# Shaping an antibody against a Flexibacter DUF4248 protein

The target, a DUF4248 domain-containing protein from Flexibacter flexilis DSM 6793: MKEKEANNFNFTAMSKAQITEAYNFRDFKSVHARIKDIVNIGRRKMFTPKEVSLIVDALGPFGSKP

The starting antibody Fv: VH: QVQLQESGPGLVKPSETLSLTCTVSGGSIRTSGYGWGWIRQPPGKGLEWIGSIYLTGNTFYNPSLKSRVTISVDTSKNQFSLKMNSMTAADTAVYYCARLRSLPIKGKPFSVSIVVDYWGQGTLVTVSS VL: QSALTQPPSVSGAPGQRVAISCTGSSANVIAGNYVHWYQQLPRTAPKLLIYGNSNRPSGVPDRFSGSQSGTSASLVITGLQPEDEADYFCQSYDDSGFILVFGTGTKVTVL

Predicted complex (target, then binder):
Amino acid sequence: MKEKEANNFNFTAMSKAQITEAYNFRDFKSVHARIKDIVNIGRRKMFTPKEVSLIVDALGPFGSKP
Amino acid sequence: QVQLQESGPGLVKPSETLSLTCTVSGGSIRTSGYGWGWIRQPPGKGLEWIGSIYLTGNTFYNPSLKSRVTISVDTSKNQFSLKMNSMTAADTAVYYCARLRSLPIKGKPFSVSIVVDYWGQGTLVTVSS
Amino acid sequence: QSALTQPPSVSGAPGQRVAISCTGSSANVIAGNYVHWYQQLPRTAPKLLIYGNSNRPSGVPDRFSGSQSGTSASLVITGLQPEDEADYFCQSYDDSGFILVFGTGTKVTVL
């Protein structure tokens, strides 16, 4: 895949709260349990665009209840 | 380059269960982070999405088929599978496995679309006595 | 309930322009959303042709273009070639039910 095509699939950075809301979880602890083997946010406040892409590809599209 | 290949019986008797397997090569289901789907096409007709599975085990099914469809993944074999119960003549179709990607919508960064970026070659399944 | 309607067939002579429409039974399936297009050559699997309304994957000629306006999407083929004779399907994603929705398909005939 060419670099330009990969960039079209890039997400924007998202906070813990935004990811939690996007998947309709009650709290981030529930999200963390589902994604801890996929990405590690550690002490950061935001997931990077690449990390968001990995979360969506693993859990499914926003609005789903994984 | 990623390739998808369907395998399974080409003939199924009415009321019996269809089982198909998709083998992924040129890439790993485990490390890719994609969705994996099944789509069918009756001869001379259009495309119908059957369902999808994601690595966390989450499955999504076409509401018209969900009562008789199960999709599963075996990451150790780099495969995912379709089971469809209670087959009838109306289920005669070419069955495709597919790789899915989530595409963020420009101007709506928390909304996505789903695109099929790779299709298998397809396998004809005929339901006949 | 979502459906995408395409004309059953369109035709053109080599070198001409043809356009294929894709319209939703519900405006929300297209408006503010993305439409993808697939080409299916005779007796082959579909192949991604256009994604995200207007993006061409690597290897797709620039004579293929896509657009979306309001409740309709369009695939345009300019400089029509004999090898473009195929079936073309639009597709969208209905997030209200997590449903991939395919269009009814259009057969392009090169005269």
């Amino acid at each position: 895949m060419k670099e330009k095509e990969a960039n079209n699939f890039n997400f924007t950075a998202m906070s813990k709260a935004q990811i939690t809301e996007a998947y309709n979880f009650r709290d981030f602890k529930s999200v963390h349990a589902r994604i801890k083997d996929i990405v590690n946010i550690g002490r950061r406040k935001m997931f990077t665009p690449k990390e968001v892409s990995l979360i969506v590809d693993a859990l499914g599209p926003f609005g789903s209840k994984p | 380059q990623v390739q998808l290949q369907e395998s399974g019986p080409g003939l199924v008797k009415p009321s019996e269960t269809l089982s198909l397997t998709c083998t992924v090569s040129g890439g790993s289901i485990r490390t890719s982070g994609y969705g994996w789907g099944w789509i069918r096409q009756p001869p001379g007709k259009g495309l119908e999405w059957i369902g999808s599975i994601y690595l966390t085990g989450n499955t999504f099914y076409n509401p018209s088929l969900k009562s008789r469809v199960t999709i599963s993944v075996d990451t150790s074999k780099n495969q995912f599978s379709l089971k469809m119960n209670s087959m009838t003549a109306a289920d005669t179709a070419v069955y495709y496995c597919a790789r899915l990607r989530s595409l963020p919508i420009k101007g709506k960064p928390f909304s996505v679309s789903i695109v099929v970026d790779y299709w298998g070659q397809g396998t004809l399944v005929t339901v006949s006595s | 309930q979502s459906a995408l309607t395409q004309p059953p067939s369109v035709s053109g002579a080599p070198g001409q322009r043809v356009a294929i429409s894709c319209t939703g039974s519900s405006a929300n399936v297209i408006a503010g959303n993305y439409v993808h297009w697939y080409q299916q050559l005779p007796r082959t699997a579909p192949k991604l042709l256009i994604y995200g309304n207007s993006n061409r994957p690597s290897g797709v000629p620039d004579r293929f273009s896509g657009s979306q306006s309001g409740t309709s999407a369009s695939l345009v083929i300019t400089g029509l070639q004999p090898e473009d004779e195929a079936d073309y399907f639009c597709q969208s994603y209905d997030d209200s039910g997590f449903i991939l929705v395919f269009g009814t398909g259009t057969k392009v005939t090169v005269l």

The site joins two target loops, around F9 and P61, with neighbouring helices. Initially, heavy-chain (HC) CDR-H3 lies against target F9, F11, M14 and F62, while CDR-H2 follows target D57 to P66. The light chain (LC) reaches target P61 and the N-terminal stretch.

All structures and binding effects here are computed predictions, not measurements. Numbering is sequential along each chain, and antibody residues carry HC or LC. Each mutant is built on and compared with the reference, the best design so far.

## 1. LC F98Y

Problem: What does a hydroxyl on this CDR-L3 ring do?

Solution: The mutant is expected to be about as strong a binder as the reference, which stays. Either ring rests on target P61, and the hydroxyl finds no hydrogen-bond partner on the target.

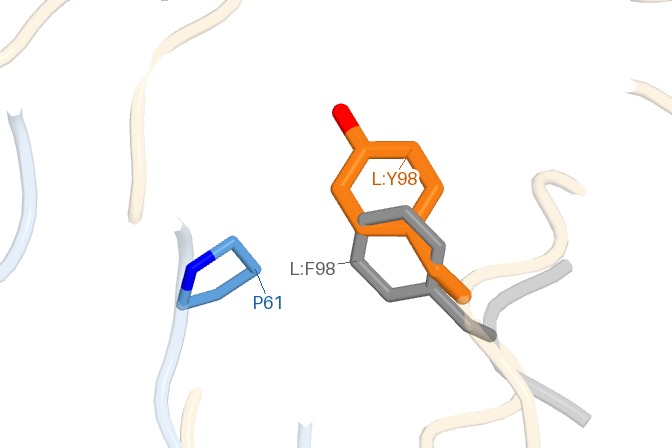
LC F98Y beside target P61, with the old side chain gray, the new one orange and target residues blue. Dashes in these pictures mark polar contacts in a single prediction; the text goes by what most predictions agree on, which may be fewer bonds.

## 2. LC S58E

Problem: How does an acid fare in CDR-L2?

Solution: Expected binding is essentially unchanged, so the substitution is dropped. Glutamate, like serine, touches target K2 without forming a salt bridge. The hydrogen bond to target E5 uses the antibody backbone, which either residue supplies.

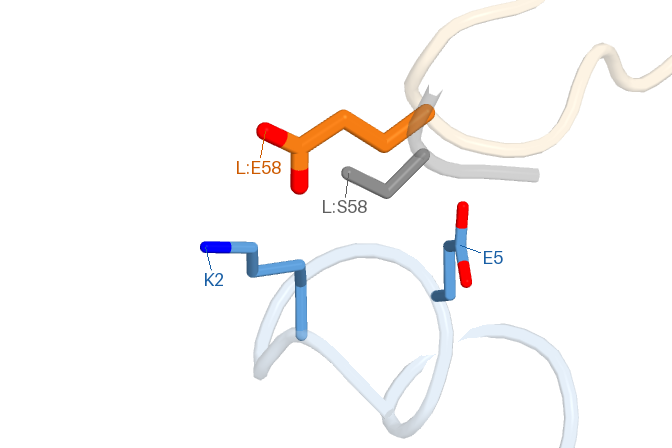
LC S58E with target K2 and E5.

## 3. HC F60Y + P104M

Problem: What follows from adding a hydroxyl in CDR-H2 and replacing a CDR-H3 proline?

Solution: An equally strong binder is expected, roughly, and neither substitution is kept. HC Y60 adds a hydrogen bond to target S64 and contact with P61. HC M104, which unlike proline has a backbone NH, makes backbone hydrogen bonds with target F9 and N10. Lost loop rigidity may offset these additions.

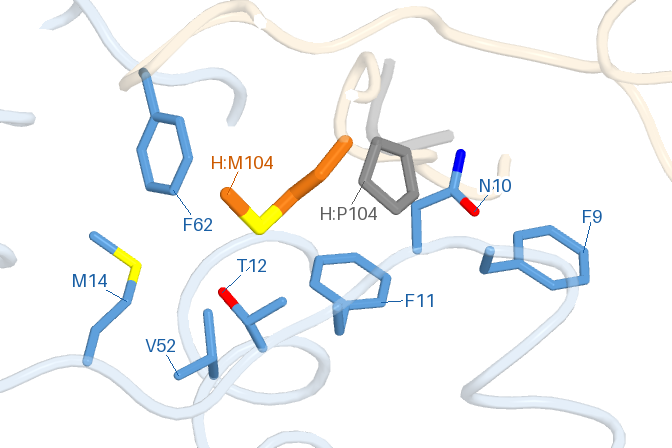
HC P104M near target F9, N10, F11 and F62.

## 4. HC F110M

Problem: What if this CDR-H3 ring becomes a flexible chain?

Solution: The mutant is expected to be neither a stronger nor a weaker binder, and is set aside. Methionine keeps target M14 but trades Q18 and F62 for E21 and A22. This patch seems to accept either hydrophobic shape.

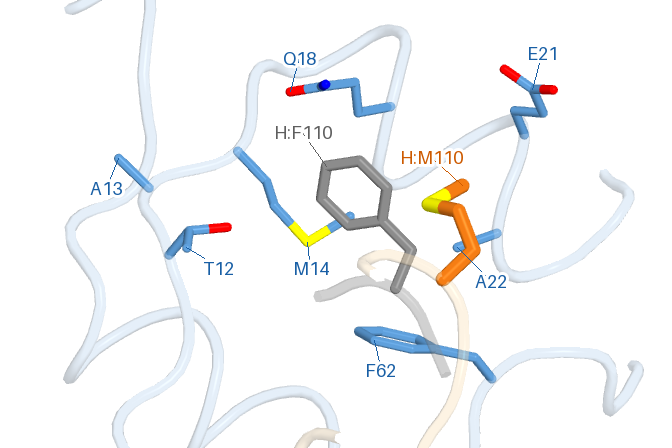
HC F110M among target M14, Q18, E21, A22 and F62.

## 5. HC L103F + I114V

Problem: What comes of enlarging one CDR-H3 hydrophobe and shrinking another?

Solution: Predicted binding hardly moves, and the reference stands. HC F103 meets target F9 as leucine did, while the shorter HC V114 only grazes target P61. Both substitutions could be neutral, or they could cancel.

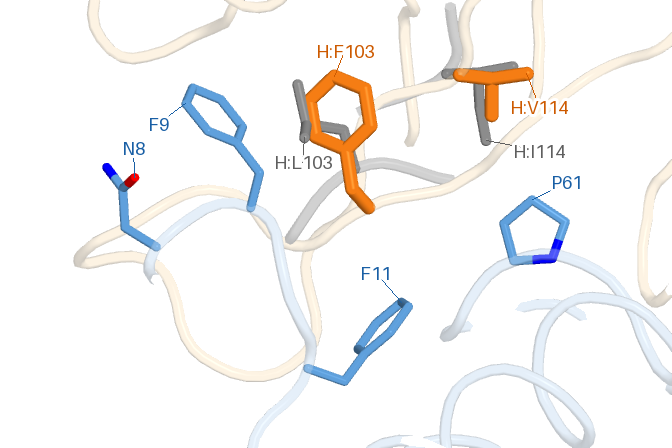
HC L103F + I114V with target F9, F11 and P61.

## 6. HC G35L + F110W

Problem: How does extra bulk in both CDR-H1 and CDR-H3 fare?

Solution: A weaker binder is expected, and the pair is rejected. Previously, HC G35 just brushed target D57, and HC F110 lay against target M14, Q18 and F62. The mutant cannot be placed reliably on the target, so its contacts are unknown. Crowding at either position is plausible but unproven.

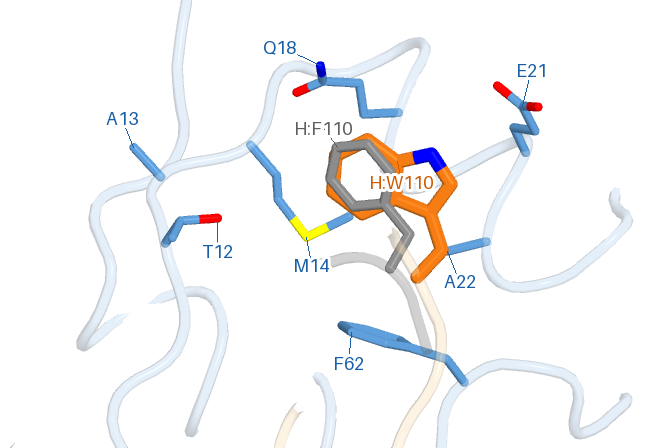
HC F110W with target M14, Q18 and F62.

## 7. HC R99N

Problem: What does removing a positive charge at the base of CDR-H3 do?

Solution: This mutant is expected to be a stronger binder and becomes the reference. Neither residue touches the target consistently, so direct contacts offer no explanation. Elsewhere, HC T56 gains a backbone hydrogen bond with target A58, and LC Y34 reaches target F9 as HC R101 and V115 leave it. The loops may be settling differently.

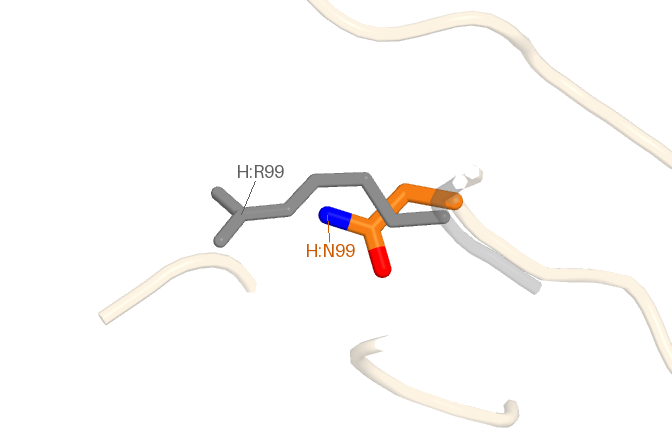
HC R99N, with no target residue close enough to draw.

## 8. HC T56D + L103I

Problem: What happens with an acid in CDR-H2 and a leucine isomer in CDR-H3?

Solution: The pair is expected to make a weaker binder and is discarded. HC D56 forms a salt bridge with target R34 and retains the backbone bond to A58, but loses threonine's packing and other hydrogen bond there. HC I103 still contacts target F9. Stripping water from the carboxylate may cost more than the bridge returns, though isoleucine could also be responsible.

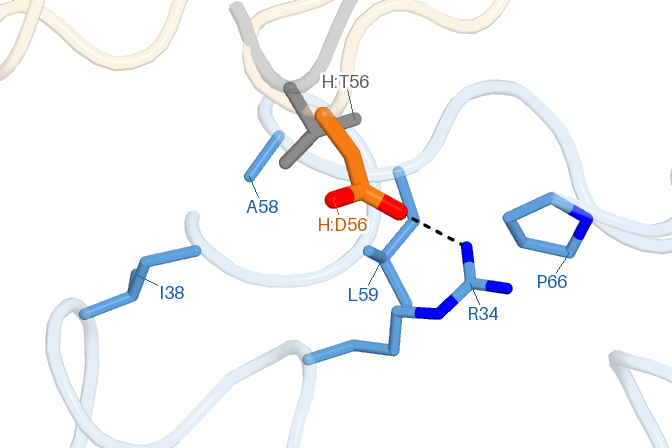
HC T56D near target R34, A58 and L59.

## 9. HC Y54W

Problem: How does a larger aromatic ring suit this CDR-H2 position?

Solution: With tryptophan, the antibody is expected to be a weaker binder, so tyrosine stays. Both rings cover target G60 and P61, but tryptophan gives up L59 for D57. Tyrosine probably fits this turn better, and a leucine is a more natural ring partner than an aspartate.

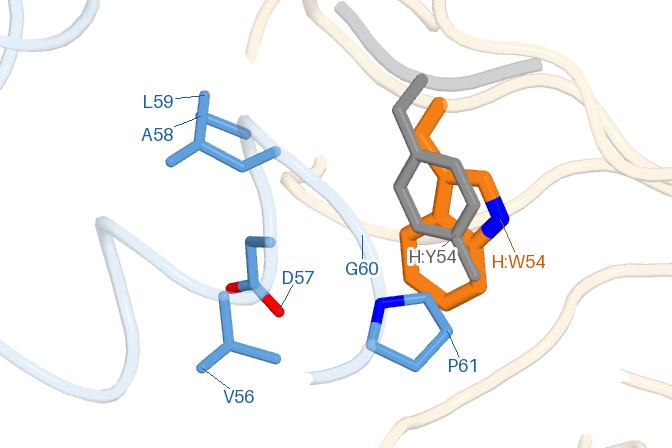
HC Y54W against target D57, L59, G60 and P61.

## 10. HC T56L + S111G

Problem: What about leucine in CDR-H2 together with glycine in CDR-H3?

Solution: A stronger binder is expected, and both substitutions enter the reference. HC L56 keeps the backbone bond and packing with target A58, and exchanges L59 for I38, a suitably nonpolar partner. HC S111 only skimmed target F62; glycine makes no lasting contact, but neighbouring HC F110 now reaches F62. Hydrophobic contact, loop freedom or both may contribute.

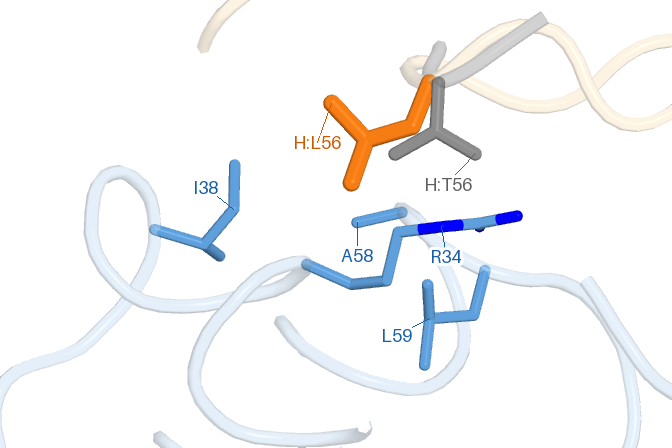
HC T56L near target I38, A58 and L59.

## 11. HC Y34Q

Problem: What if a CDR-H1 ring gives way to an amide?

Solution: The mutant is expected to be a comparable binder and is not retained. Both residues make only glancing contact with target D57, so this side chain probably contributes little.

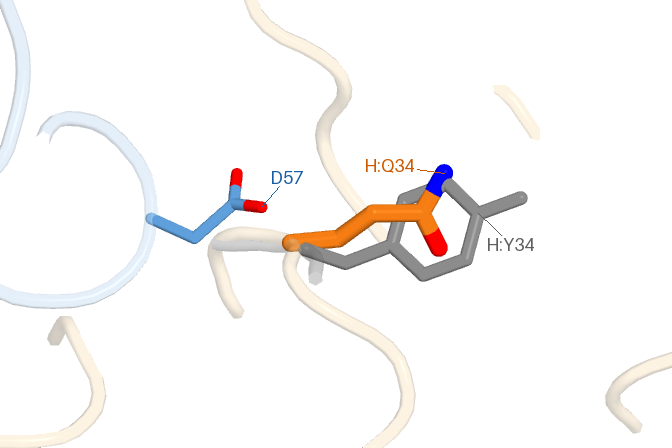
HC Y34Q beside target D57.

## 12. HC P104V + LC F98R

Problem: How do valine in CDR-H3 and arginine in CDR-L3 fare together?

Solution: Together they are expected to give a weaker binder, and both are dropped. HC V104 keeps proline's contacts with target F9, N10 and F11 and adds a backbone bond to F9. LC R98 still touches target S64, but replaces ring packing on G63 with a hydrogen bond to its backbone. A charge without a salt bridge or a looser CDR-H3 could outweigh the new bonds.

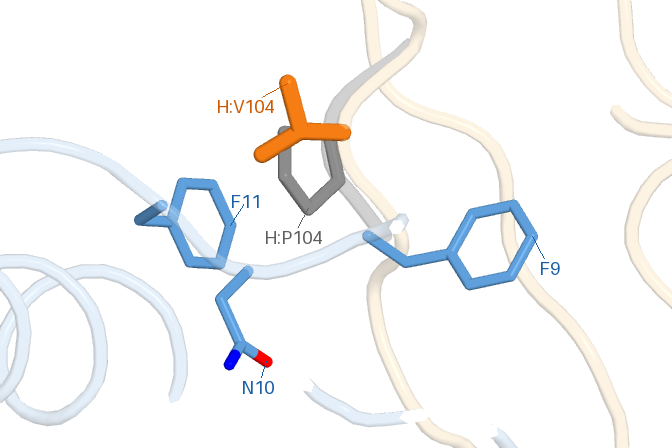
HC P104V with target F9, N10 and F11.

## 13. HC S102T

Problem: What does one extra methyl group do in CDR-H3?

Solution: The mutant is expected to be a stronger binder, making it the new reference. Serine scarcely reached target F11, V56 and D57, whereas threonine sits against F11 and V56. Its methyl probably fills a small hydrophobic gap.

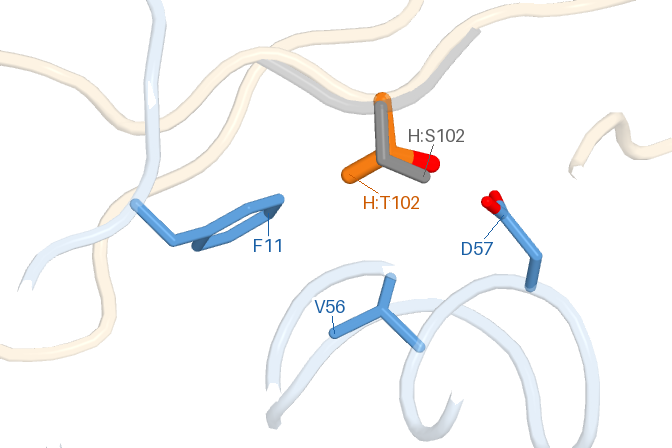
HC S102T among target F11, V56 and D57.

## 14. LC Y93H

Problem: How does a smaller, more polar ring fare in CDR-L3?

Solution: Histidine is expected to yield a weaker binder, so the reference is unchanged. Tyrosine lay against target P61, while histidine holds no consistent target contact. LC F98 now touches P61, apparently without compensating. Aromatic faces pack well on proline, and histidine may be too short to reach.

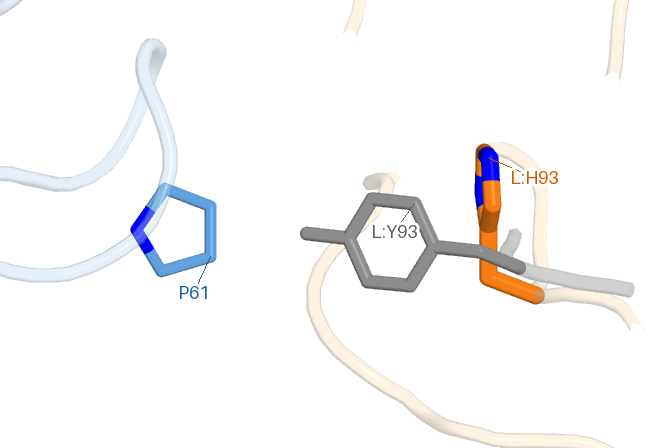
LC Y93H beside target P61.

## 15. HC D117N + LC N55Y

Problem: What follows from neutralizing a CDR-H3 acid and placing a ring in CDR-L2?

Solution: This combination is expected to be a stronger binder and is adopted. HC position 117 has no persistent target contact either way. LC Y55 meets target F9 as asparagine did, but offers a broader, aromatic surface. The HC Y34 backbone also gains a hydrogen bond to target D57. Neither substitution is tested alone, so the credit cannot be divided.

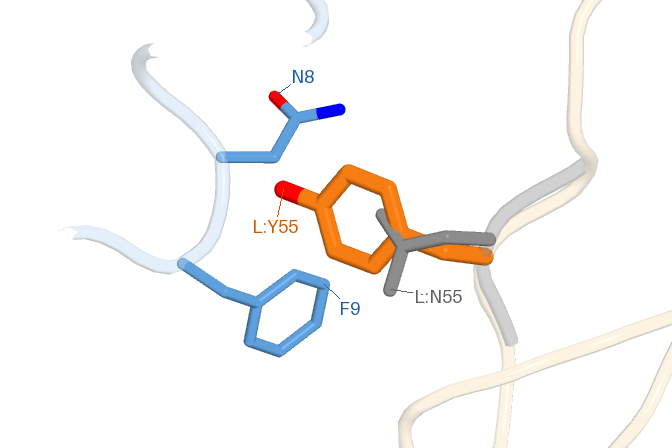
LC N55Y near target N8 and F9.

## The resulting design

The best design carries HC T56L + R99N + S102T + S111G + D117N and LC N55Y. It is expected to be a far stronger binder than the starting antibody, and its interface is modelled with confidence.

Its sequence: VH: QVQLQESGPGLVKPSETLSLTCTVSGGSIRTSGYGWGWIRQPPGKGLEWIGSIYLLGNTFYNPSLKSRVTISVDTSKNQFSLKMNSMTAADTAVYYCANLRTLPIKGKPFGVSIVVNYWGQGTLVTVSS VL: QSALTQPPSVSGAPGQRVAISCTGSSANVIAGNYVHWYQQLPRTAPKLLIYGNSYRPSGVPDRFSGSQSGTSASLVITGLQPEDEADYFCQSYDDSGFILVFGTGTKVTVL

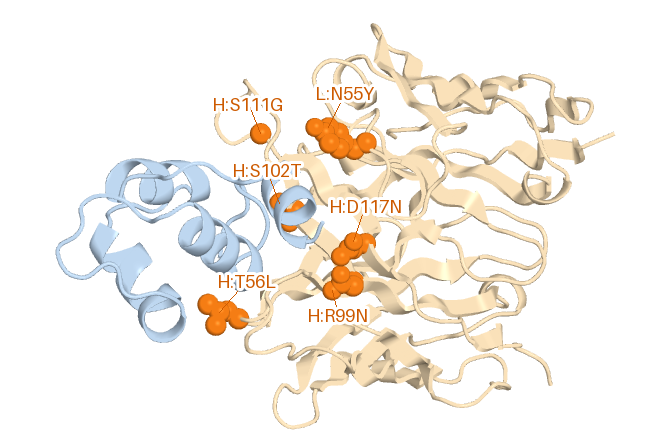
The final complex, with the target pale blue, the antibody pale orange and side chains that differ from the start as orange spheres.

## What does this target want?

The predictions favor nonpolar cover for both target loops. Target F9 is met by HC L103 and P104 and by LC Y34, Y51 and Y55. Target P61 lies against HC Y54, F60 and I114 and LC Y93, with tyrosine preferred to the alternatives tried at HC 54 and LC 93. Hydrophobic HC F110 and V112 cover target M14, F11 and F62.

Around this core, the predictions favor threonine at HC 102 beside target V56, neutral asparagine at HC 99, and leucine at HC 56 beside target I38, the last tested only with HC G111. Hydrogen bonds along target D57 to L59 hold the heavy chain's edge.

They disfavor tryptophan at HC 54, histidine at LC 93 and the bulky HC G35L + F110W pair. Charges at HC 56 and LC 98 also warrant caution, though each came with a second substitution. A new hydrogen bond or salt bridge is no guarantee of stronger predicted binding.